Designing a nanobody against a ubiquitin-like domain

The target is a ubiquitin-like domain-containing protein from Phaeomonas parva, and the sequence used here may be just one domain of it. The binding site spans its alanine- and glycine-rich N-terminal stretch, a lysine-bearing strand, and the loop and helix that follow.

Target sequence: MMAPSAGGAAGTTLANEMLDVALVPVAVSSSSLEPVKKKLPANLPVIRLKQMARRLFGIEVDQMVLSFRVDKASISEQLDDDDQTLRYFGVSDGGEIFVNEKE

Starting nanobody: EVQLQASGGGLVQAGGSLRLSCAASGSGYFIINAAWYRQSPGKERELVAKSLGGSTEYADSVKGRFTISNDAAKNTVDLQMNSLKPEDTAVYYCNAYVLDLLSRDDEITNVWGQGTQVTVSS

Residues are numbered sequentially along each chain, not by an antibody scheme. Every structure, gain, loss and tie described here is computed rather than measured. Each variant is made from the best design so far and compared with it.

Problem. The first variant is F30M/D106E. In the binder's CDR1, F30 packs against target P41, N43, L44 and P45. In CDR3, D106 forms a salt bridge with target K38, and both packs against target K39 and hydrogen-bonds to its backbone. What do these mutations do?

Solution. The calculation disfavors the pair and finds no reliable pose. Methionine gives up a flat ring and glutamate holds its charge farther out, so either could spoil the fit.

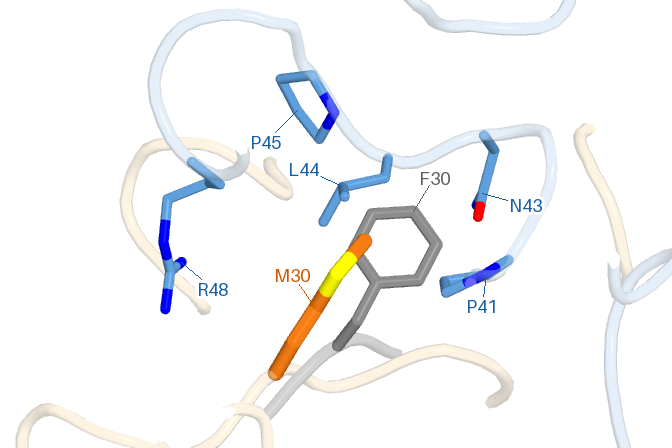
F30M beside target P41, N43, L44 and P45, with the old side chain gray, the new one orange and target residues blue, as in all close-ups. Only one of the repeated predictions is pictured each time, with dashes for its possible hydrogen bonds; the discussion ignores those that don't recur across predictions.

Problem. G53 in CDR2 only grazes target N16, while D106 holds target K38 and K39. How does G53W/D106S fare?

Solution. It is predicted to bind more weakly, and its placement is uncertain. Serine cannot form the salt bridge, and tryptophan may be too bulky for a glycine's place.

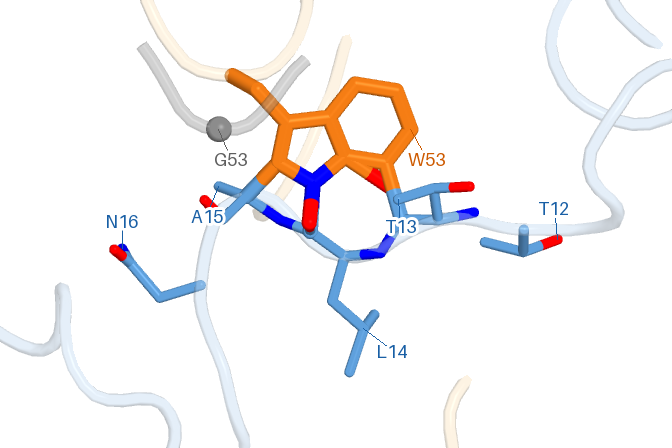
G53W near target residues T12 to N16.

Problem. In CDR3, L99 rests on target P41, and L102 on target M52 and R55. What follows from L99P/L102I?

Solution. This variant is disfavored, with no dependable model of the complex. Proline restricts the backbone and isoleucine branches close to it, which may distort the loop.

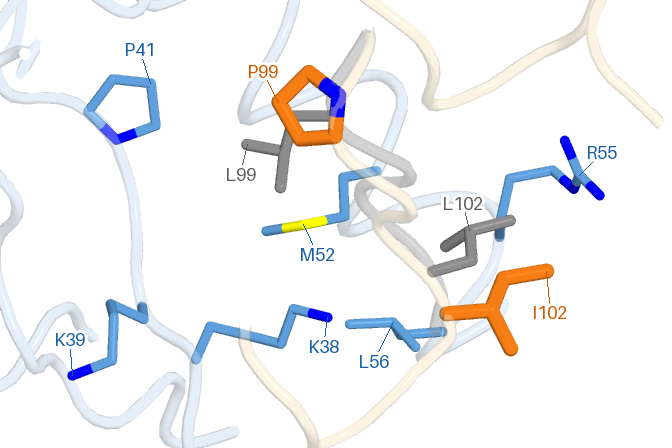
L99P and L102I with target P41, M52 and R55.

Problem. D106Y/N110L replaces the partner of target K38 and a CDR3 asparagine that brushes target A9. What is the effect?

Solution. Weaker binding is predicted, again without a trustworthy pose. Losing the charge opposite the lysine is a plausible cause, though N110L may contribute.

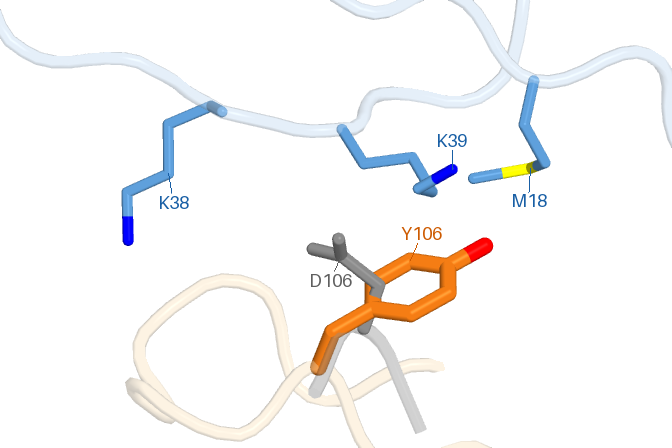
D106Y with target M18, K38 and K39.

Problem. F30H/L102I alters the ring on the target's P41 to P45 loop and the leucine on target M52 and R55. How does it compare?

Solution. The calculation disfavors it and cannot place it with confidence. Histidine is more polar than phenylalanine and isoleucine is shaped differently from leucine, but their effects cannot be separated here.

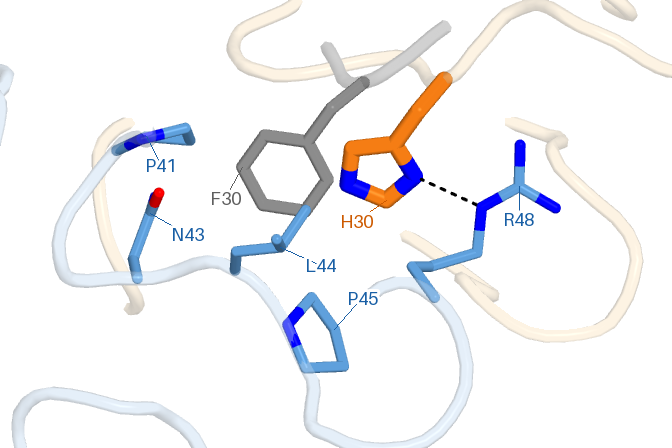
F30H with target P41, N43, L44 and P45.

Problem. L102D/N110D puts acids in place of the leucine on target M52 and R55 and the asparagine near target A9. What happens?

Solution. The variant is predicted to bind more tightly and becomes the best design so far. Binder D102 packs on target R55 and forms a salt bridge with it, D110 has no steady contact, and D106 adds packing on target K38. Charge pairing with the arginine is the likeliest explanation, although neither mutation is tested alone.

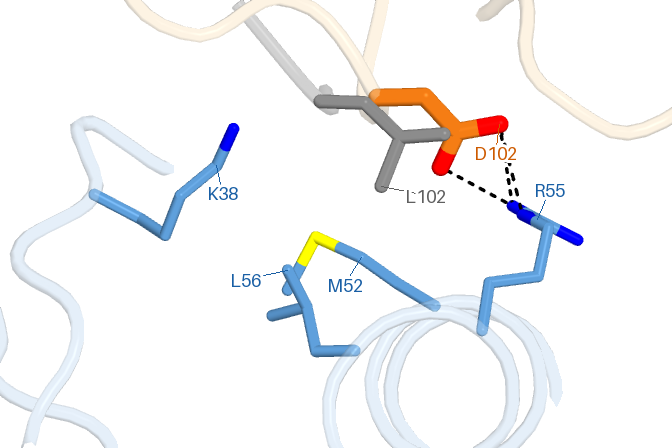
L102D with target M52 and R55.

Problem. F30 lies on the target's P41 to P45 loop. N33, also in CDR1, packs on target L14 and hydrogen-bonds to the backbone of target T13 and A15. What does F30H/N33S do?

Solution. Predicted binding is about unchanged, and the variant is not kept. In a shifted pose, H30 hydrogen-bonds to target N43, as do the backbones of binder I31 and I32. S33 barely reaches the target, and the backbone bonds from binder L101 and S103 to target K38 disappear. Gains and losses appear to cancel.

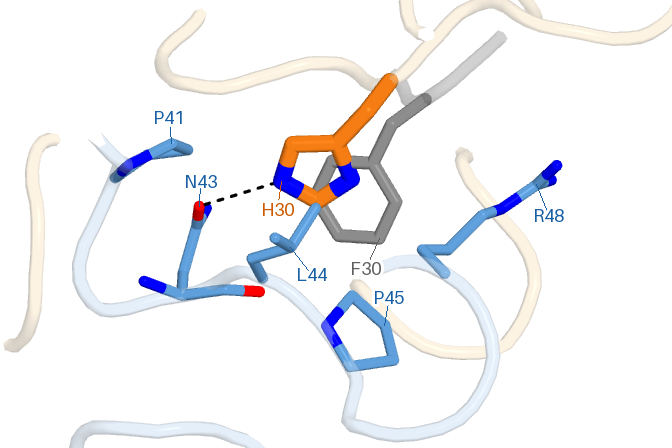
F30H beside target N43, L44 and P45.

Problem. The backbone of S27 in CDR1 hydrogen-bonds to target R48. L101 in CDR3 packs on target L44 and makes a backbone bond to target K38. What is expected of S27Y/L101V?

Solution. It is strongly disfavored, and no convincing pose emerges. Valine may fall short of target L44, while tyrosine may crowd the target's helix.

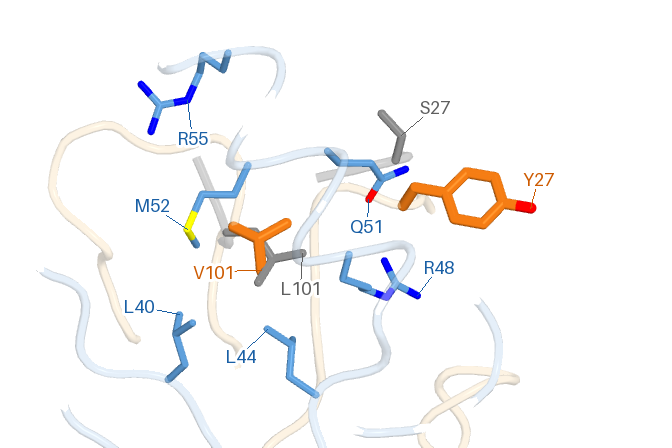
S27Y and L101V with target L44, R48 and M52.

Problem. I32 in CDR1 packs on target L14, and L99 on target P41. How does I32R/L99R perform?

Solution. Much weaker binding is predicted, with no reliable placement. Both mutations probably mismatch the site, putting positive charge against nonpolar residues near the target's lysines.

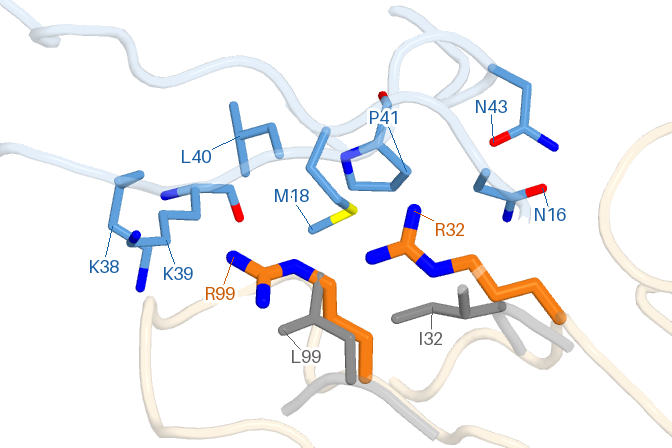
I32R and L99R with target M18, K39, L40 and P41.

Problem. L52 in CDR2 just touches target T13, and L101 meets target K38 and L44. What about L52M/L101V?

Solution. The calculation disfavors this pair and leaves its pose in doubt. L101V recurs in a losing variant, which suggests that valine fits poorly without proving it.

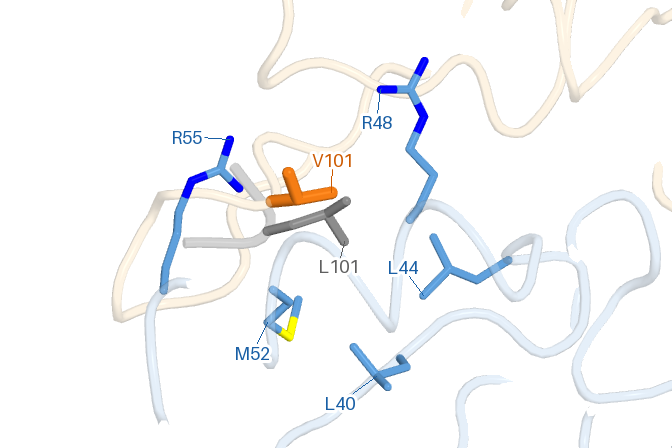
L101V with target L40, L44 and M52.

Problem. N33Y/D106S changes the asparagine bonded to the backbone of target T13 and A15, and the aspartate paired with target K38. Which way does the prediction move?

Solution. It moves toward weaker binding. The pose shifts, and Y33 only skims target P4. S106 keeps the bond to the backbone of target K39 but loses the salt bridge and packing. New contacts with target R48 and R55 apparently do not compensate.

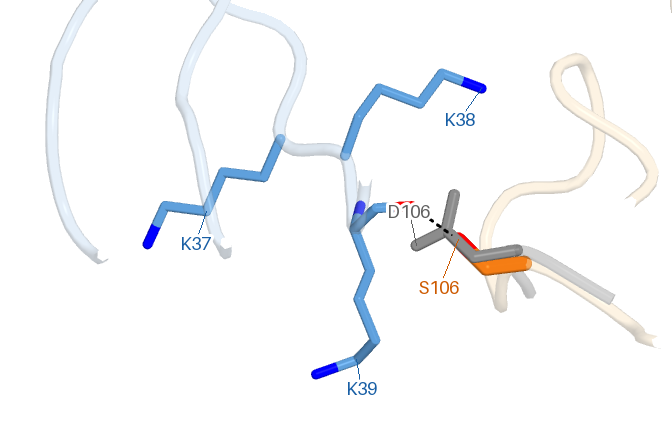
D106S with target K38 and K39.

Problem. L52V/L101F shrinks the leucine near target T13 and enlarges the one on target L44. What results?

Solution. The variant is disfavored. V52 makes only glancing contacts, and F101 packs on target L44 and M52, but the pose moves and binder residues 101 and 103 lose their backbone bonds to target K38. The ring may gain its packing at the cost of the loop's alignment.

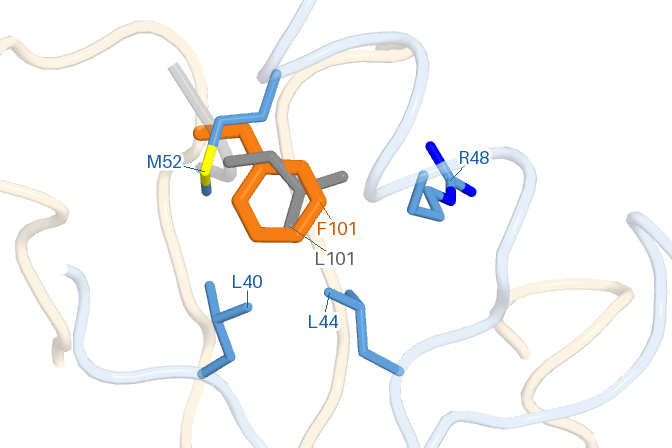
L101F with target L40, L44 and M52.

Problem. In CDR1, Y29 makes a backbone hydrogen bond to target R48, and I31 has no steady contact. Does Y29F/I31L matter?

Solution. Yes, it is predicted to bind more weakly. F29 keeps the bond, L31 still has no steady partner, and binder L101 gains packing on target R48. These contacts do not explain the loss.

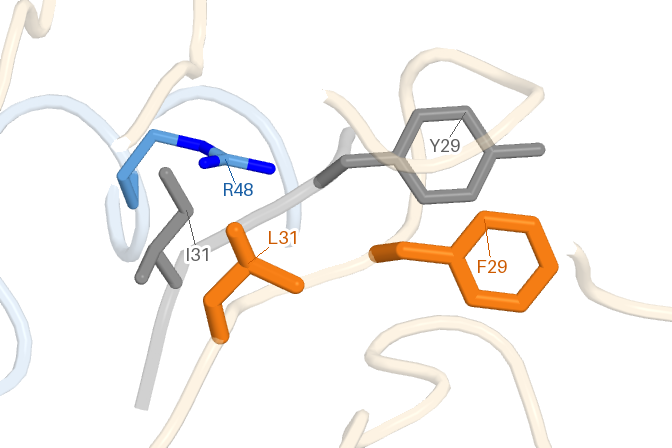
Y29F and I31L with target R48.

Problem. G54 in CDR2 has no lasting contact, while Y97 in CDR3 packs on target T12 and L14. How is G54D/Y97H judged?

Solution. The calculation favors it, and both mutations are carried forward. D54 forms a salt bridge with target R87, whereas H97 makes no steady contact. The new charge pair may outweigh the lost packing, but neither mutation is isolated.

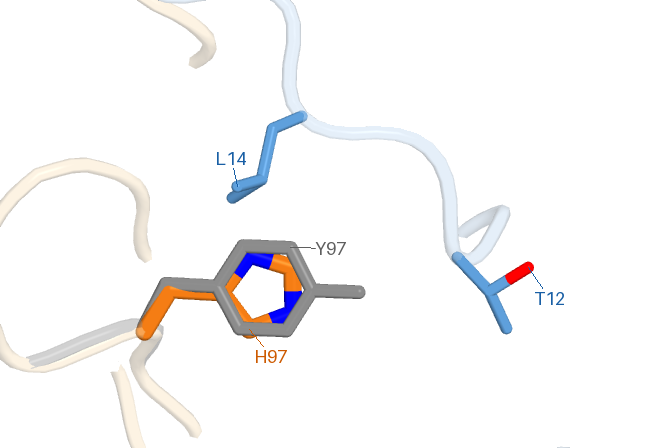
Y97H with target T12 and L14.

Problem. N33 now only brushes target A15 and N16, and D54 pairs with target R87. What does N33T/D54V change?

Solution. The calculation is about neutral, so the best design so far stands. T33 grazes target N16, V54 grazes target T13 and L14, and binder I32 gains packing on target P41. The salt bridge thus seems replaceable, which tempers the previous explanation.

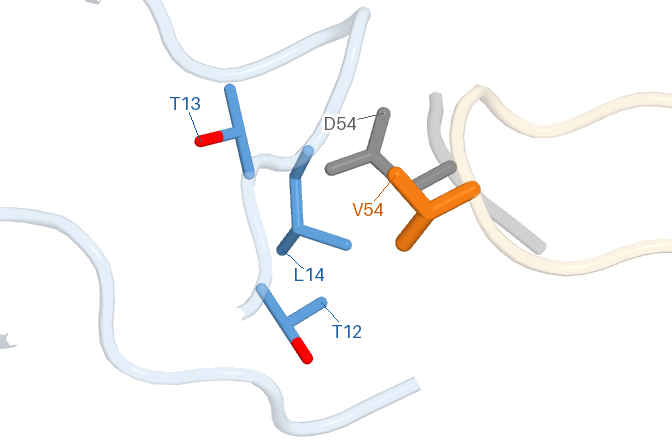
D54V with target T12, T13 and L14.

Problem. G28 in CDR1 barely reaches target R55, and H97 has no steady partner. What comes of G28M/H97L?

Solution. Predicted binding stays about level, and neither mutation is kept. M28 packs on target Q51 and L97 on target L14, but the pose shifts and binder L101 loses target K38 and L44. One set of contacts seems to be traded for another.

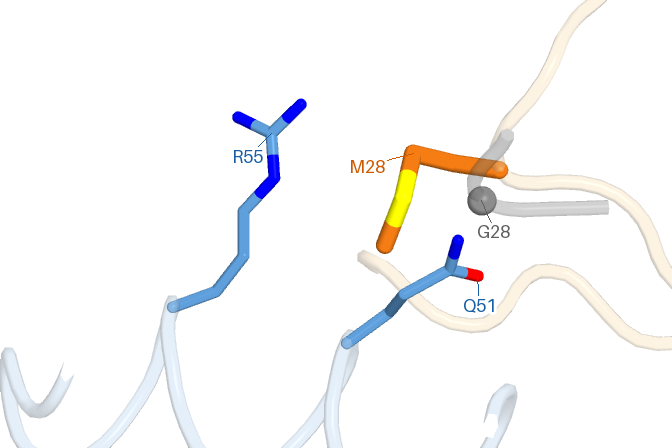
G28M with target Q51 and R55.

Problem. Y29F/D102V alters the residue whose backbone bonds to target R48 and the aspartate paired with target R55. What is the verdict?

Solution. Binding is predicted to weaken. In a shifted pose, F29 keeps its bond and V102 packs on target R55 without a salt bridge. The missing charge may matter, but Y29F also appears in an earlier disfavored variant.

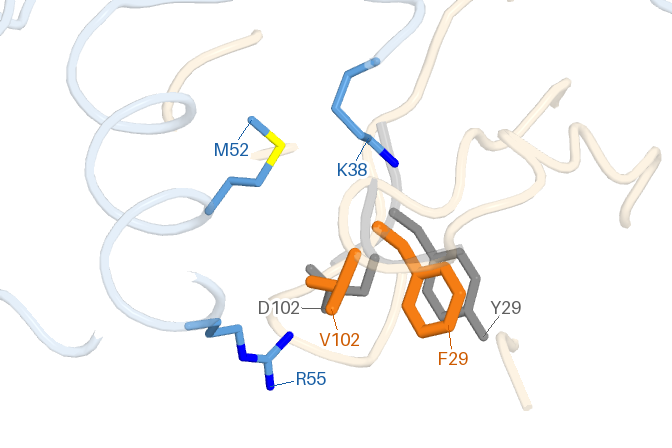
Y29F and D102V with target K38, M52 and R55.

Problem. F30 covers target P41, N43, L44 and P45, and N33 lightly touches target A15 and N16. How does F30Y/N33S fare?

Solution. It is disfavored by the calculation. The pose shifts, Y30 retains only target P41 and L44, and S33 has no steady contact. Binder D106 also loses its bond to the backbone of target K39. The added hydroxyl may keep the ring from seating fully, though N33S could share the blame.

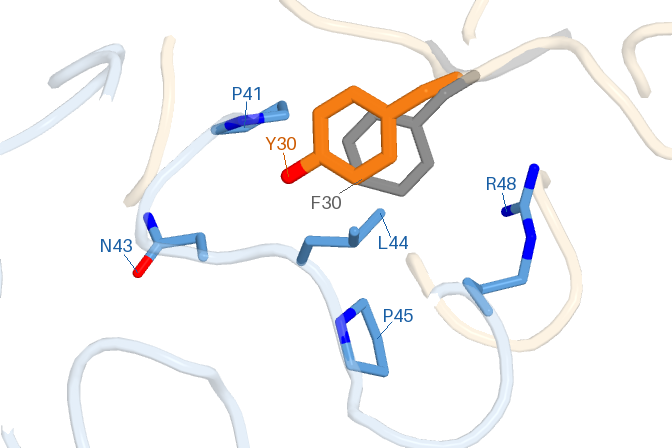
F30Y with target P41, N43, L44 and P45.

Problem. H97 lacks a steady contact, and L99 rests on target P41. What does H97Y/L99F do?

Solution. It is predicted to bind far more tightly and becomes the best design so far. The pose shifts, and the restored Y97 packs on target A9, A10, T12 and L14 while hydrogen-bonding to the backbone of the first three. F99 reaches target L40, P41 and M52, and binder I32 gains contacts with target L14, P41 and N43. Binder Y29 loses its bond to target R48, and L101 lets go of target K38 and L44. The two rings probably win by covering more nonpolar surface, though their shares are unknown.

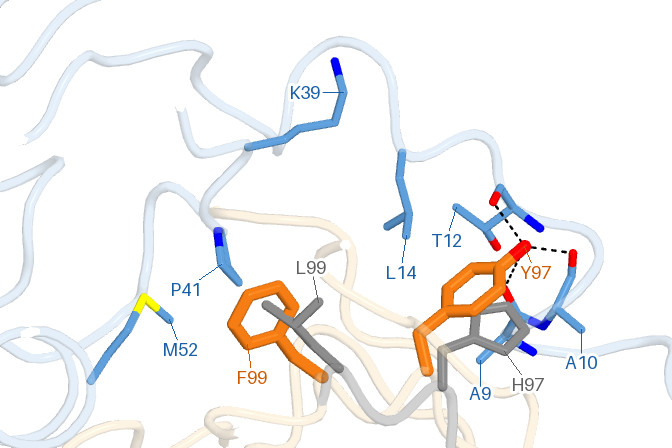
H97Y and L99F with target A9, A10, T12, L14, P41 and M52.

That variant is the best overall. It differs from the start by G54D/L99F/L102D/N110D, has a confidently modelled interface, and is predicted to bind far more tightly than the starting nanobody.

Final sequence: EVQLQASGGGLVQAGGSLRLSCAASGSGYFIINAAWYRQSPGKERELVAKSLGDSTEYADSVKGRFTISNDAAKNTVDLQMNSLKPEDTAVYYCNAYVFDLDSRDDEITDVWGQGTQVTVSS

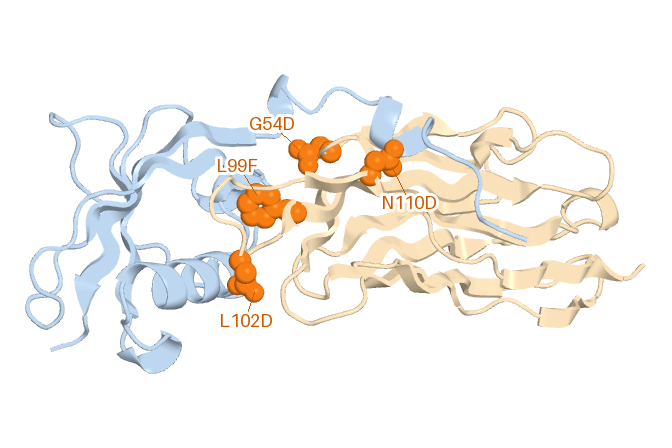
The final complex, with the target pale blue, the binder pale orange and side chains that differ from the start as orange spheres.

The predictions favor a binder with an aromatic and hydrophobic core: F30 on the target's P41 to P45 loop, F99 on target L40, P41 and M52, and I32 on target L14 and P41. Binder Y97 suits the target's N-terminal stretch, offering both packing and hydrogen bonds to its backbone. Small acids are favored opposite the target's basic residues, most consistently binder D106 at target K38. Binder D102 is also favored beside target R55, though it keeps only packing in the final model, and the case for D54 and D110 is less clear.

The predictions argue against arginines at binder positions 32 and 99, proline at 99, replacing D106, swapping L101 for valine or phenylalanine, and removing the hydroxyl of Y29. Since all these mutations come in pairs, each warning is provisional. New contacts that merely displace existing ones tend to bring no predicted gain.